How does a small helical protein grip a surface that mixes grease with charge? This site, on a Ribonuclease R winged-helix domain-containing protein, offers leucines and aromatic rings on its helices, an aspartate among them, and loops bearing lysine and arginine. Our 64-residue minibinder has to find complementary chemistry for that mixture.

Target sequence: MGFKELLKEDQRLVILRSLHDMTGYEANESILDSCLDTYGHNISRDAVRTHLAWLEEQGFIEIRSVLDCQVAKLTGRGEDVATGQAVVPGVKRPRA

Starting binder sequence: SDEEAYERLEELLNEAAQRYYDYDDNDVAVLRVVLSTVDSLDPHELTEEEIEAFEEILIEILRQ

Predicted starting complex, target first:
């Protein structure tokens, strides 16, 4: 409803879209933080990790840890949301 | 006051967010930056002059 909710939902969409654009559909949290910055979302690493945990709980990504760095990989359900083939609460609908 | 200025800014941000799908890509990019910048700061971290600058940007976007 408010702009803070729009930001969170859009940030989650940017994460999923960024993963969809990566070779192998995966990226570490540092790369995802940089992707978010490119789209105007300057958020902390902790905020990125919070989004990743939420996205994993929903089944849109899988997380593994490599040397204290999280690596996220897009699932089939996550791809459907990233492309707009599925629309779910908590992730912004892609723009045309 | 700073608090009153921030409340006006917040109302404009919410109004702009409701029309998110109506804007072109350039205006969306600007909106994302403004929203993210304001969200990253406490109300006390912005001067009234800075708040007024963001308001001008938002008003221009909303005129579409």
């Amino acid at each position: 409803m408010g702009f803070k909710e729009l930001l969170k939902e859009d940030q989650r969409l940017v994460i999923l879209r960024s993963l969809h654009d990566m070779t192998g559909y995966e990226a570490n949290e540092s790369i995802l933080d940089s992707c978010l910055d490119t789209y105007g979302h300057n958020i902390s690493r902790d905020a990125v990790r919070t989004h990743l945990a939420w996205l994993e709980e929903q089944g849109f990504i899988e997380i593994r840890s490599v040397l204290d760095c999280q690596v996220a990989k897009l699932t089939g359900r996550g791809e459907d949301v990233a492309t707009g083939q599925a629309v779910v609460p908590g992730v912004k609908r892609p723009r045309a | 006051s700073d608090e009153e200025a921030y409340e006006r800014l917040e109302e404009l941000l919410n109004e702009a967010a409701q029309r998110y799908y109506d804007y072109d890509d350039n205006d969306v990019a600007v909106l994302r930056v403004v929203l993210s910048t304001v969200d990253s700061l406490d109300p006390h971290e912005l001067t009234e002059e800075e708040i007024e600058a963001f308001e001008e940007i938002l008003i221009e976007i909303l005129r579409q």

All structures and outcomes here are computed, not measured. Each candidate is made from the best design so far and compared with it, and mutations always refer to the binder.

Would you expect Y20H in helix 1, with D25L in helix 2, to help this binder engage the target? Prediction: no, it should greatly hinder engagement. Binder Y20 lies against target L6, K92 and R95 and hydrogen-bonds to target D10, while binder D25 forms a salt bridge with R95. Histidine has less reach and leucine has no charge, so either could explain why the candidate finds no reliable placement.

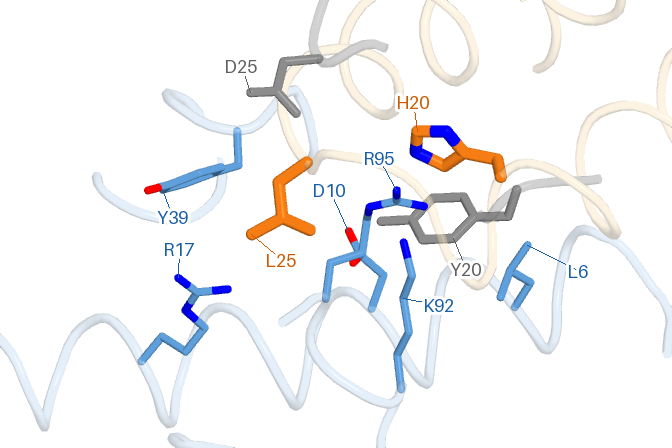
Y20H and D25L near target L6, D10, K92 and R95, with old side chains gray, new ones orange and target residues blue. The close-ups each come from a single predicted structure, whose polar contacts are dashed; the text goes by what most predictions agree on, which may be fewer bonds.

Do E10R and A17L, both in helix 1, make the binder stickier? Prediction: no, far less sticky. Binder E10 only grazes target F3, and A17 nestles against target F3 and L6. Leucine may crowd that spot, or arginine may suit this basic site poorly, but the uncertain modelled complex cannot tell us which.

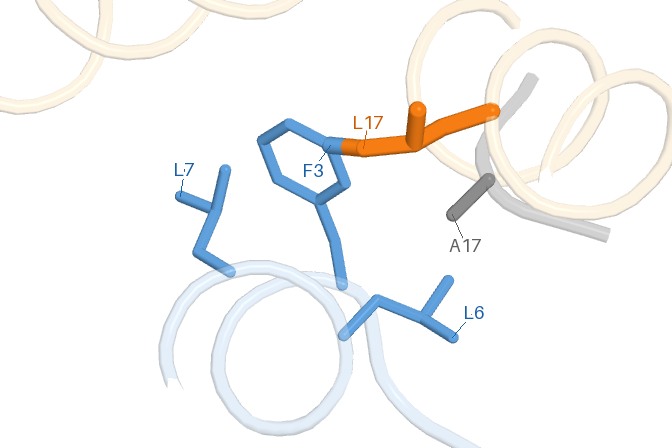
A17L beside target F3, L6 and L7.

How do Y21E in helix 1 and V28E in helix 2 alter the way the binder recognises the target? Prediction: recognition worsens sharply. Acids look tempting near target K92, R93 and R95. But binder Y21 rests against all three and hydrogen-bonds to the R93 backbone, and V28 touches R95. No dependable binding mode emerges, suggesting that charge cannot replace this packing.

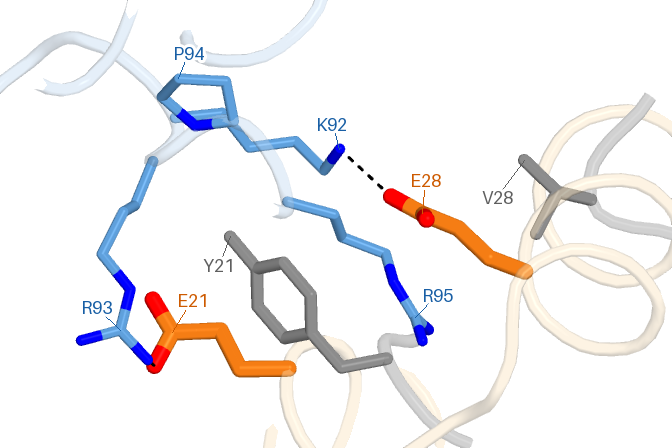
Y21E and V28E by target K92, R93, P94 and R95.

Would you expect A29V, in helix 2, to help engagement? Prediction: yes, it should help greatly. Alanine makes no lasting contact, whereas valine reaches target Y39, plausibly filling a gap beside the ring. Binder R32 and V33 also gain hydrogen bonds to the backbone of target Y39 and G40, respectively, and binder Y20 settles against target D10. We carry A29V forward.

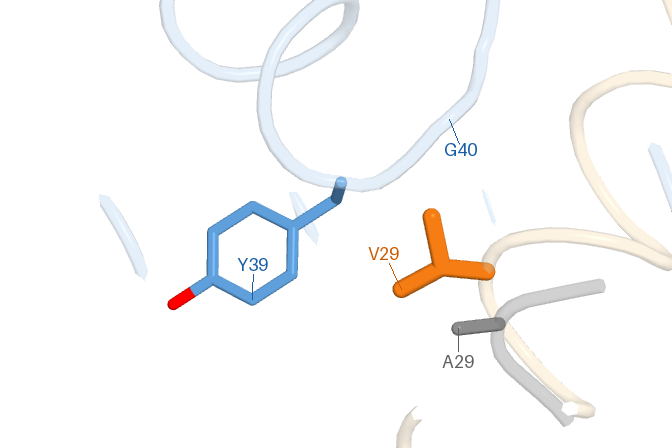
A29V next to target Y39 and G40.

Does A17W, in helix 1, make the binder stickier? Prediction: no, less sticky. Tryptophan keeps alanine's contact with target L6 and reaches target D10 and K92, but gives up target F3. Binder Y20 stops packing against L6 and D10, and binder N14 loses its hydrogen bond to the F3 backbone. The large ring seems to win contacts at its neighbours' expense.

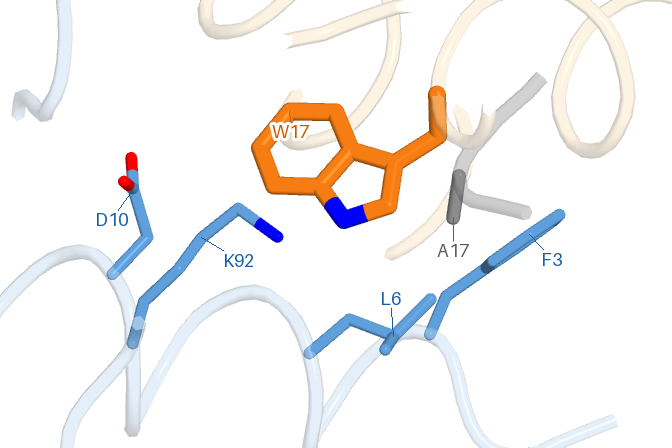
A17W among target F3, L6, D10 and K92.

How does D39S, in helix 2, alter recognition? Prediction: recognition becomes much worse. The aspartate forms a salt bridge with target K4 and leans on target L7. Serine, short and neutral, only brushes that region. Since this mutation stands alone, the lost charge pair is a likely cause.

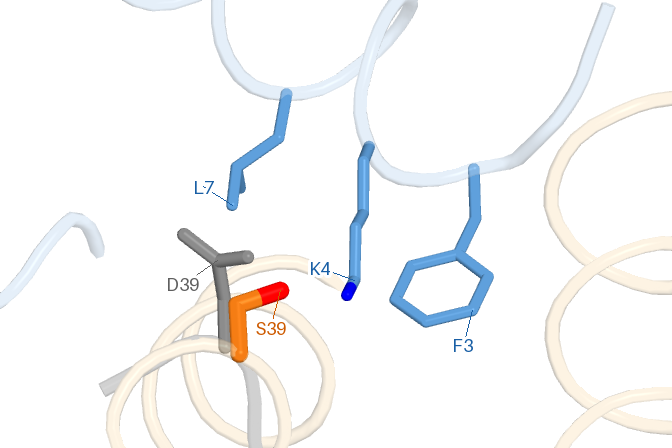
D39S facing target F3, K4 and L7.

Would you expect L13I and Y20H, both in helix 1, to help engagement? Prediction: no, they should hinder it severely. Binder L13 sits against target F3, and isoleucine branches closer to the backbone, which may spoil that fit. Histidine again replaces the tyrosine that bonds to target D10. The binder has no convincing placement, and we cannot divide the blame.

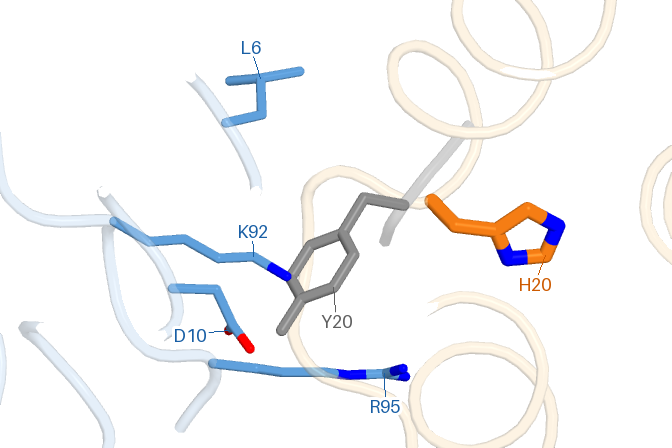
Y20H with target L6, D10, K92 and R95.

Do Y21F in helix 1 and D39L in helix 2 make the binder stickier? Prediction: no, much less sticky, with no trustworthy arrangement of the complex. Phenylalanine keeps a ring but has no hydroxyl to offer the backbone of target R93, and leucine cannot form a salt bridge with target K4. Removing the charge at binder position 39 was already costly alone, so this says little about Y21F.

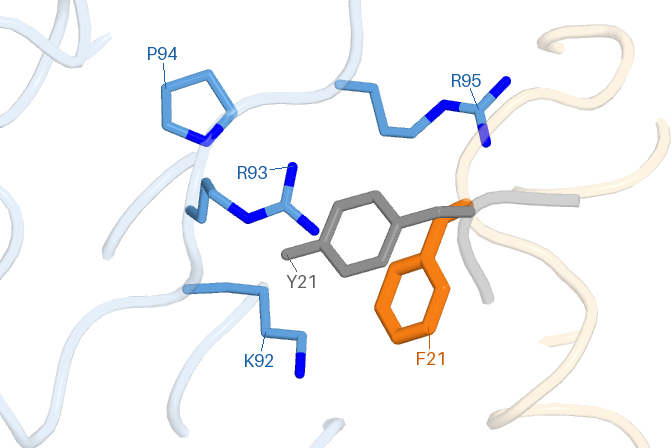
Y21F, laid onto the earlier design's pose, near target K92, R93, P94 and R95.

How do N14H in helix 1 and V33Q in helix 2 alter recognition? Prediction: it deteriorates greatly. Binder Q33 keeps valine's contacts with target G40, but H14 trades asparagine's hydrogen bond to the target F3 backbone for contact with target G2. Binder Y20 lets go of target L6 and D10, while Y21 picks up L6 and target E9. Helix 1 appears to shift, perhaps because N14 helped position it.

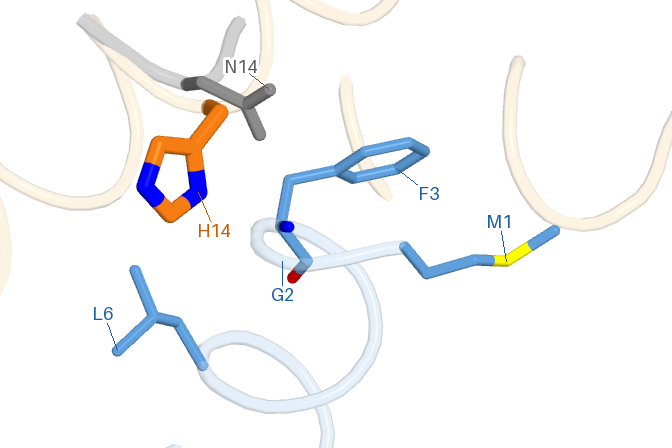
N14H beside target M1, G2, F3 and L6.

Would you expect E10L and Y21I, in helix 1, to help engagement? Prediction: no, they should hinder it badly, leaving the binder's position unresolved. Binder E10 has little contact to lose, only a light touch on target F3. Isoleucine at 21 lacks both the flat ring and the hydroxyl that tyrosine presents to target K92, R93 and R95, making it the likelier, though unproven, cause.

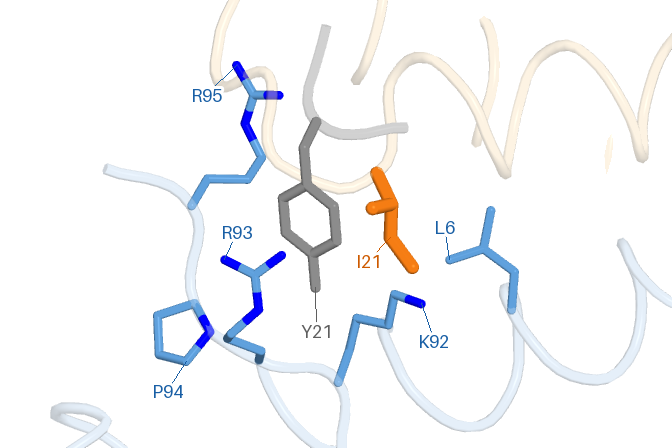
Y21I, overlaid on the earlier design's pose, with target L6, K92, R93 and R95.

Does Y20F, in helix 1, make the binder stickier? Prediction: no, far less sticky. This mutation removes only the hydroxyl, keeping the ring that lay among target L6, D10, K92 and R95, yet no credible complex remains. We can infer that the hydrogen bond to D10 is central, as the histidine candidates also suggest.

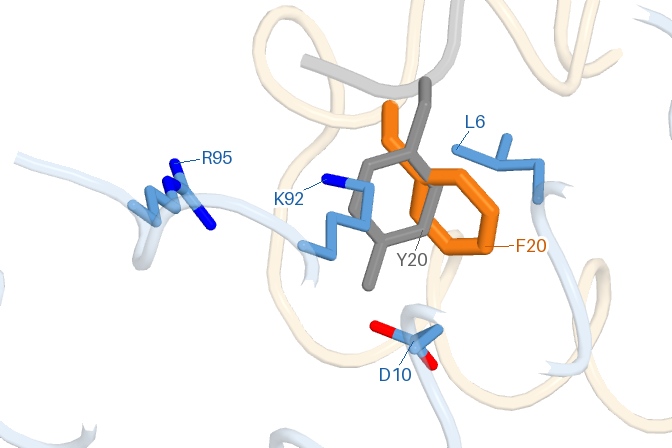
Y20F amid target L6, D10, K92 and R95.

How does Y20F alter recognition when joined by D39A in helix 2? Prediction: recognition worsens markedly. Binder F20 scarcely reaches target D10, and A39 touches target K4 without a salt bridge. Binder Y21 and Y23 also lose their hydrogen bonds to target R93 and R95, respectively, suggesting that the damage spreads along the target's loop.

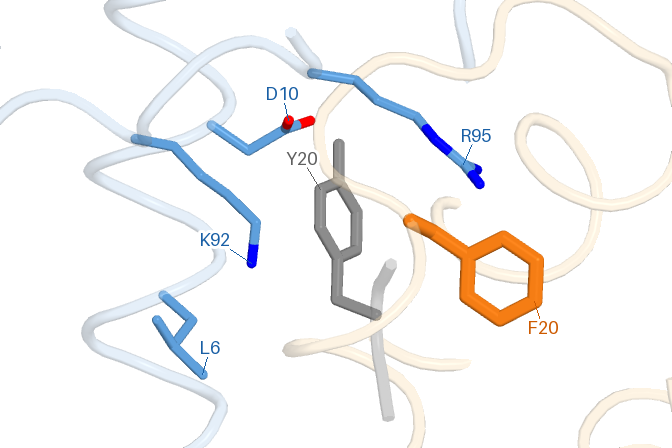
Y20F and the surrounding target L6, D10, K92 and R95.

Would you expect D24S, in the loop between helices 1 and 2, and V28I, in helix 2, to help engagement? Prediction: yes, they should help. Binder residue 24 skims target R95 before and after, and residue 28 stays against it. The unchanged contacts don't explain the gain, though isoleucine may cover more of the arginine's hydrocarbon stem. Both mutations are carried forward.

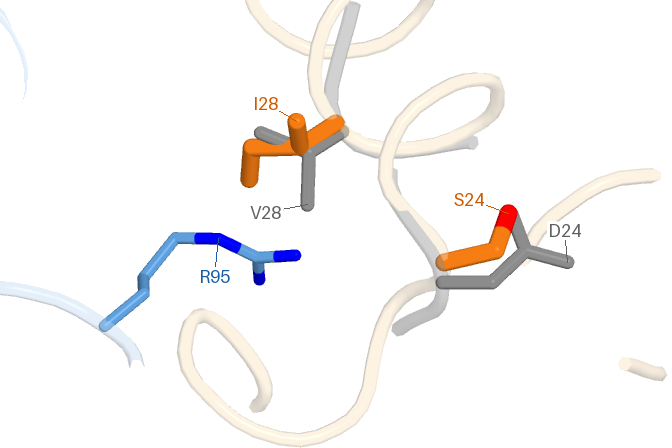
V28I and D24S near target R95.

Do D25E and V29L, in helix 2, make the binder stickier? Prediction: no, much less sticky. Binder E25 retains the salt bridge with target R95, and L29 still meets target Y39. However, binder Y20 loses its packing and backbone hydrogen bond with R95. Each new side chain is one carbon larger, so either might push the partners out of alignment.

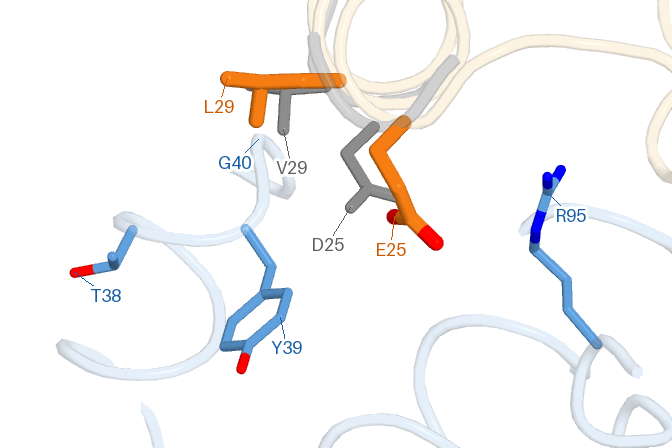
V29L and D25E with target T38, Y39, G40 and R95.

How do D27T and I28L, in helix 2, alter recognition? Prediction: recognition improves. Binder position 27 has no persistent target contact either way, and leucine rests against target R95 just as isoleucine did, so the contacts offer no explanation. Leucine's greater preference for helices could contribute, as could removing an acid from an acid-rich stretch. We keep both mutations.

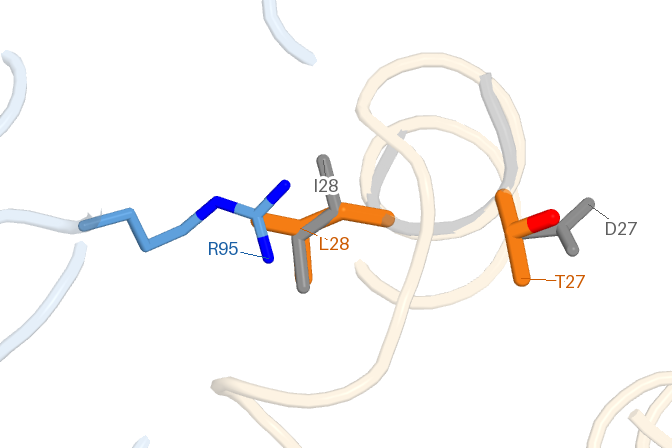
I28L and D27T near target R95.

Would you expect Y23H in the loop, with L35M in helix 2, to help engagement? Prediction: no, they should hinder it greatly. Binder M35 preserves leucine's contacts with target F3 and L7, but H23 loses the backbone hydrogen bond to target R95 and only skirts target K92. Binder Y20 loses its bond to target D10, and Y21 moves toward target L6 and E9. This resembles the shift with N14H and V33Q, and either mutation could trigger it.

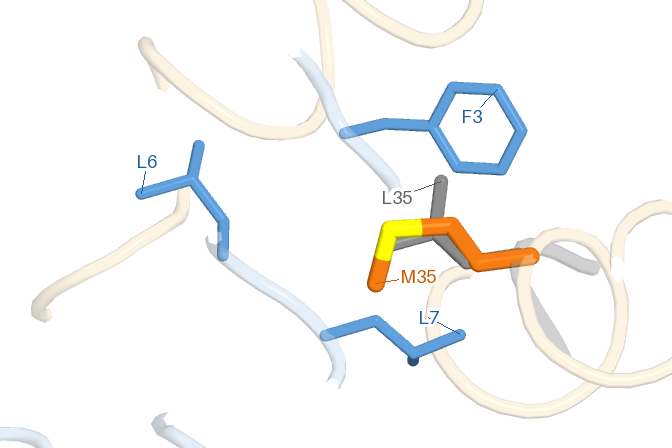
L35M against target F3, L6 and L7.

Do Y20F in helix 1 and D39S in helix 2 together make the binder stickier? Prediction: no, far less sticky, with no well-defined complex. The candidate gives up the hydroxyl for target D10 and the charge for target K4. Each loss was damaging alone, and the mutations gathered since then evidently do not make up for both.

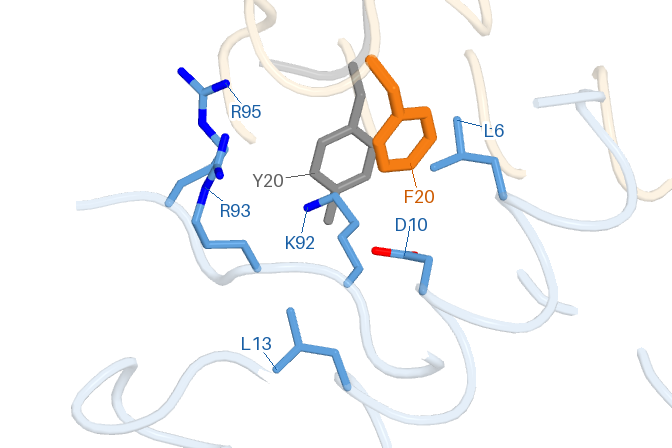
Y20F in the neighbourhood of target L6, D10, K92 and R95.

How does Y20P, in helix 1, alter recognition? Prediction: recognition worsens drastically, and the binder cannot be placed reliably. Proline removes the aromatic ring that touches target L6, K92 and R95, along with the hydroxyl for target D10. It also lacks a backbone NH, so it may distort the helix as well.

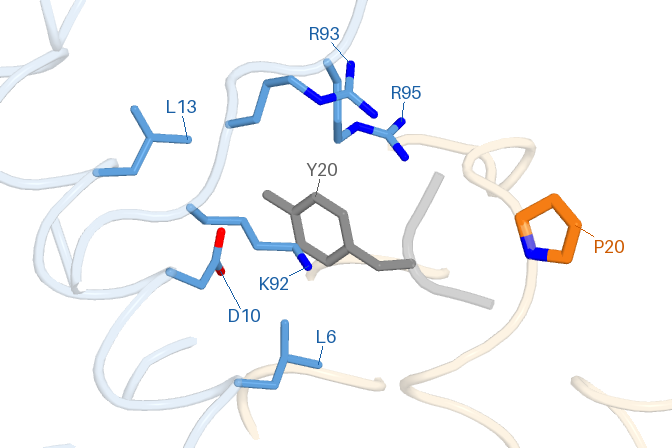
Y20P, superimposed on the earlier design's pose, near target L6, D10, K92 and R95.

Would you expect L35I and D39L, in helix 2, to help engagement? Prediction: no, they should hinder it severely, and no secure placement appears. Isoleucine reshapes the side chain that meets target F3 and L7, while leucine removes the salt bridge with target K4. The lost charge may be explanation enough, since every candidate with a neutral residue at binder position 39 fares poorly.

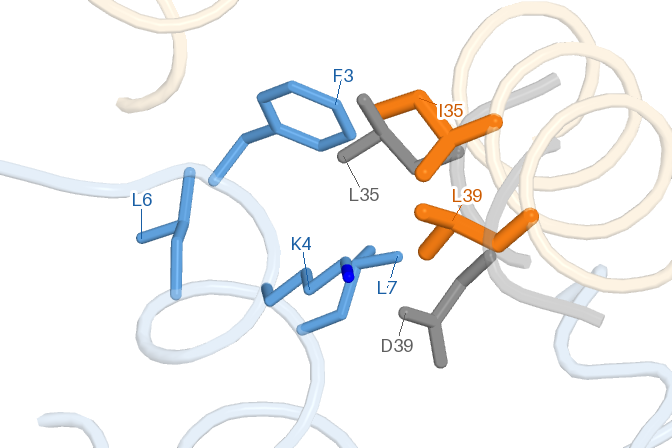
D39L and L35I opposite target F3, K4, L6 and L7.

The best design overall is therefore the candidate that added D27T and I28L. It differs from the start by D24S, D27T, V28L and A29V, and is predicted to bind far better, with a confidently modelled interface.

Final binder sequence: SDEEAYERLEELLNEAAQRYYDYSDNTLVVLRVVLSTVDSLDPHELTEEEIEAFEEILIEILRQ

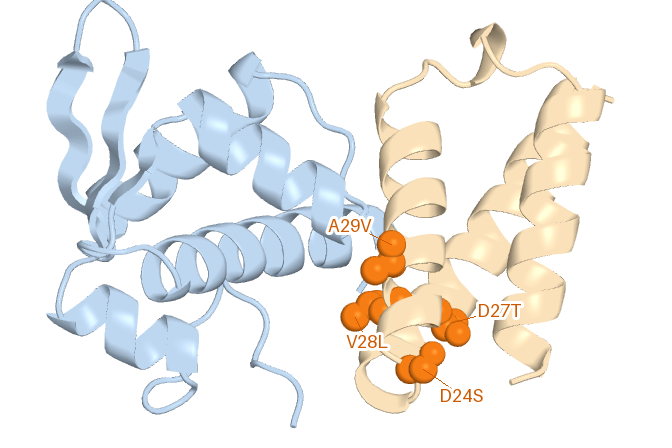
The whole final complex, with the target pale blue, the binder pale orange and side chains that differ from the start as orange spheres.

So what does this target want? The predictions favor tyrosine at binder position 20, with its hydroxyl available to target D10, and aspartate at 39 for target K4. They also favor valine at 29 against target Y39, and a small alanine at 17 beside target F3 and L6. Single mutations support each of these choices.

The rest is less certain, resting on paired mutations or modelled contacts. Around target R93 and R95, the favored binder has tyrosines at 21 and 23, aspartate at 25 and leucine at 28, accompanied by S24 and T27. Its L13 and L35 supply nonpolar surface for target F3, and N14 bonds to that residue's backbone. Binder R32, never varied, pairs with target D10, while V33 and S36 hold the target loop around G40.

The predictions argue against replacing these polar partners with grease, adding bulk at binder position 17, or swapping the packing residues at 21 and 28 together for acids. They favor modest nonpolar additions near the start of helix 2 that leave the hydrogen bonds and salt bridges in place.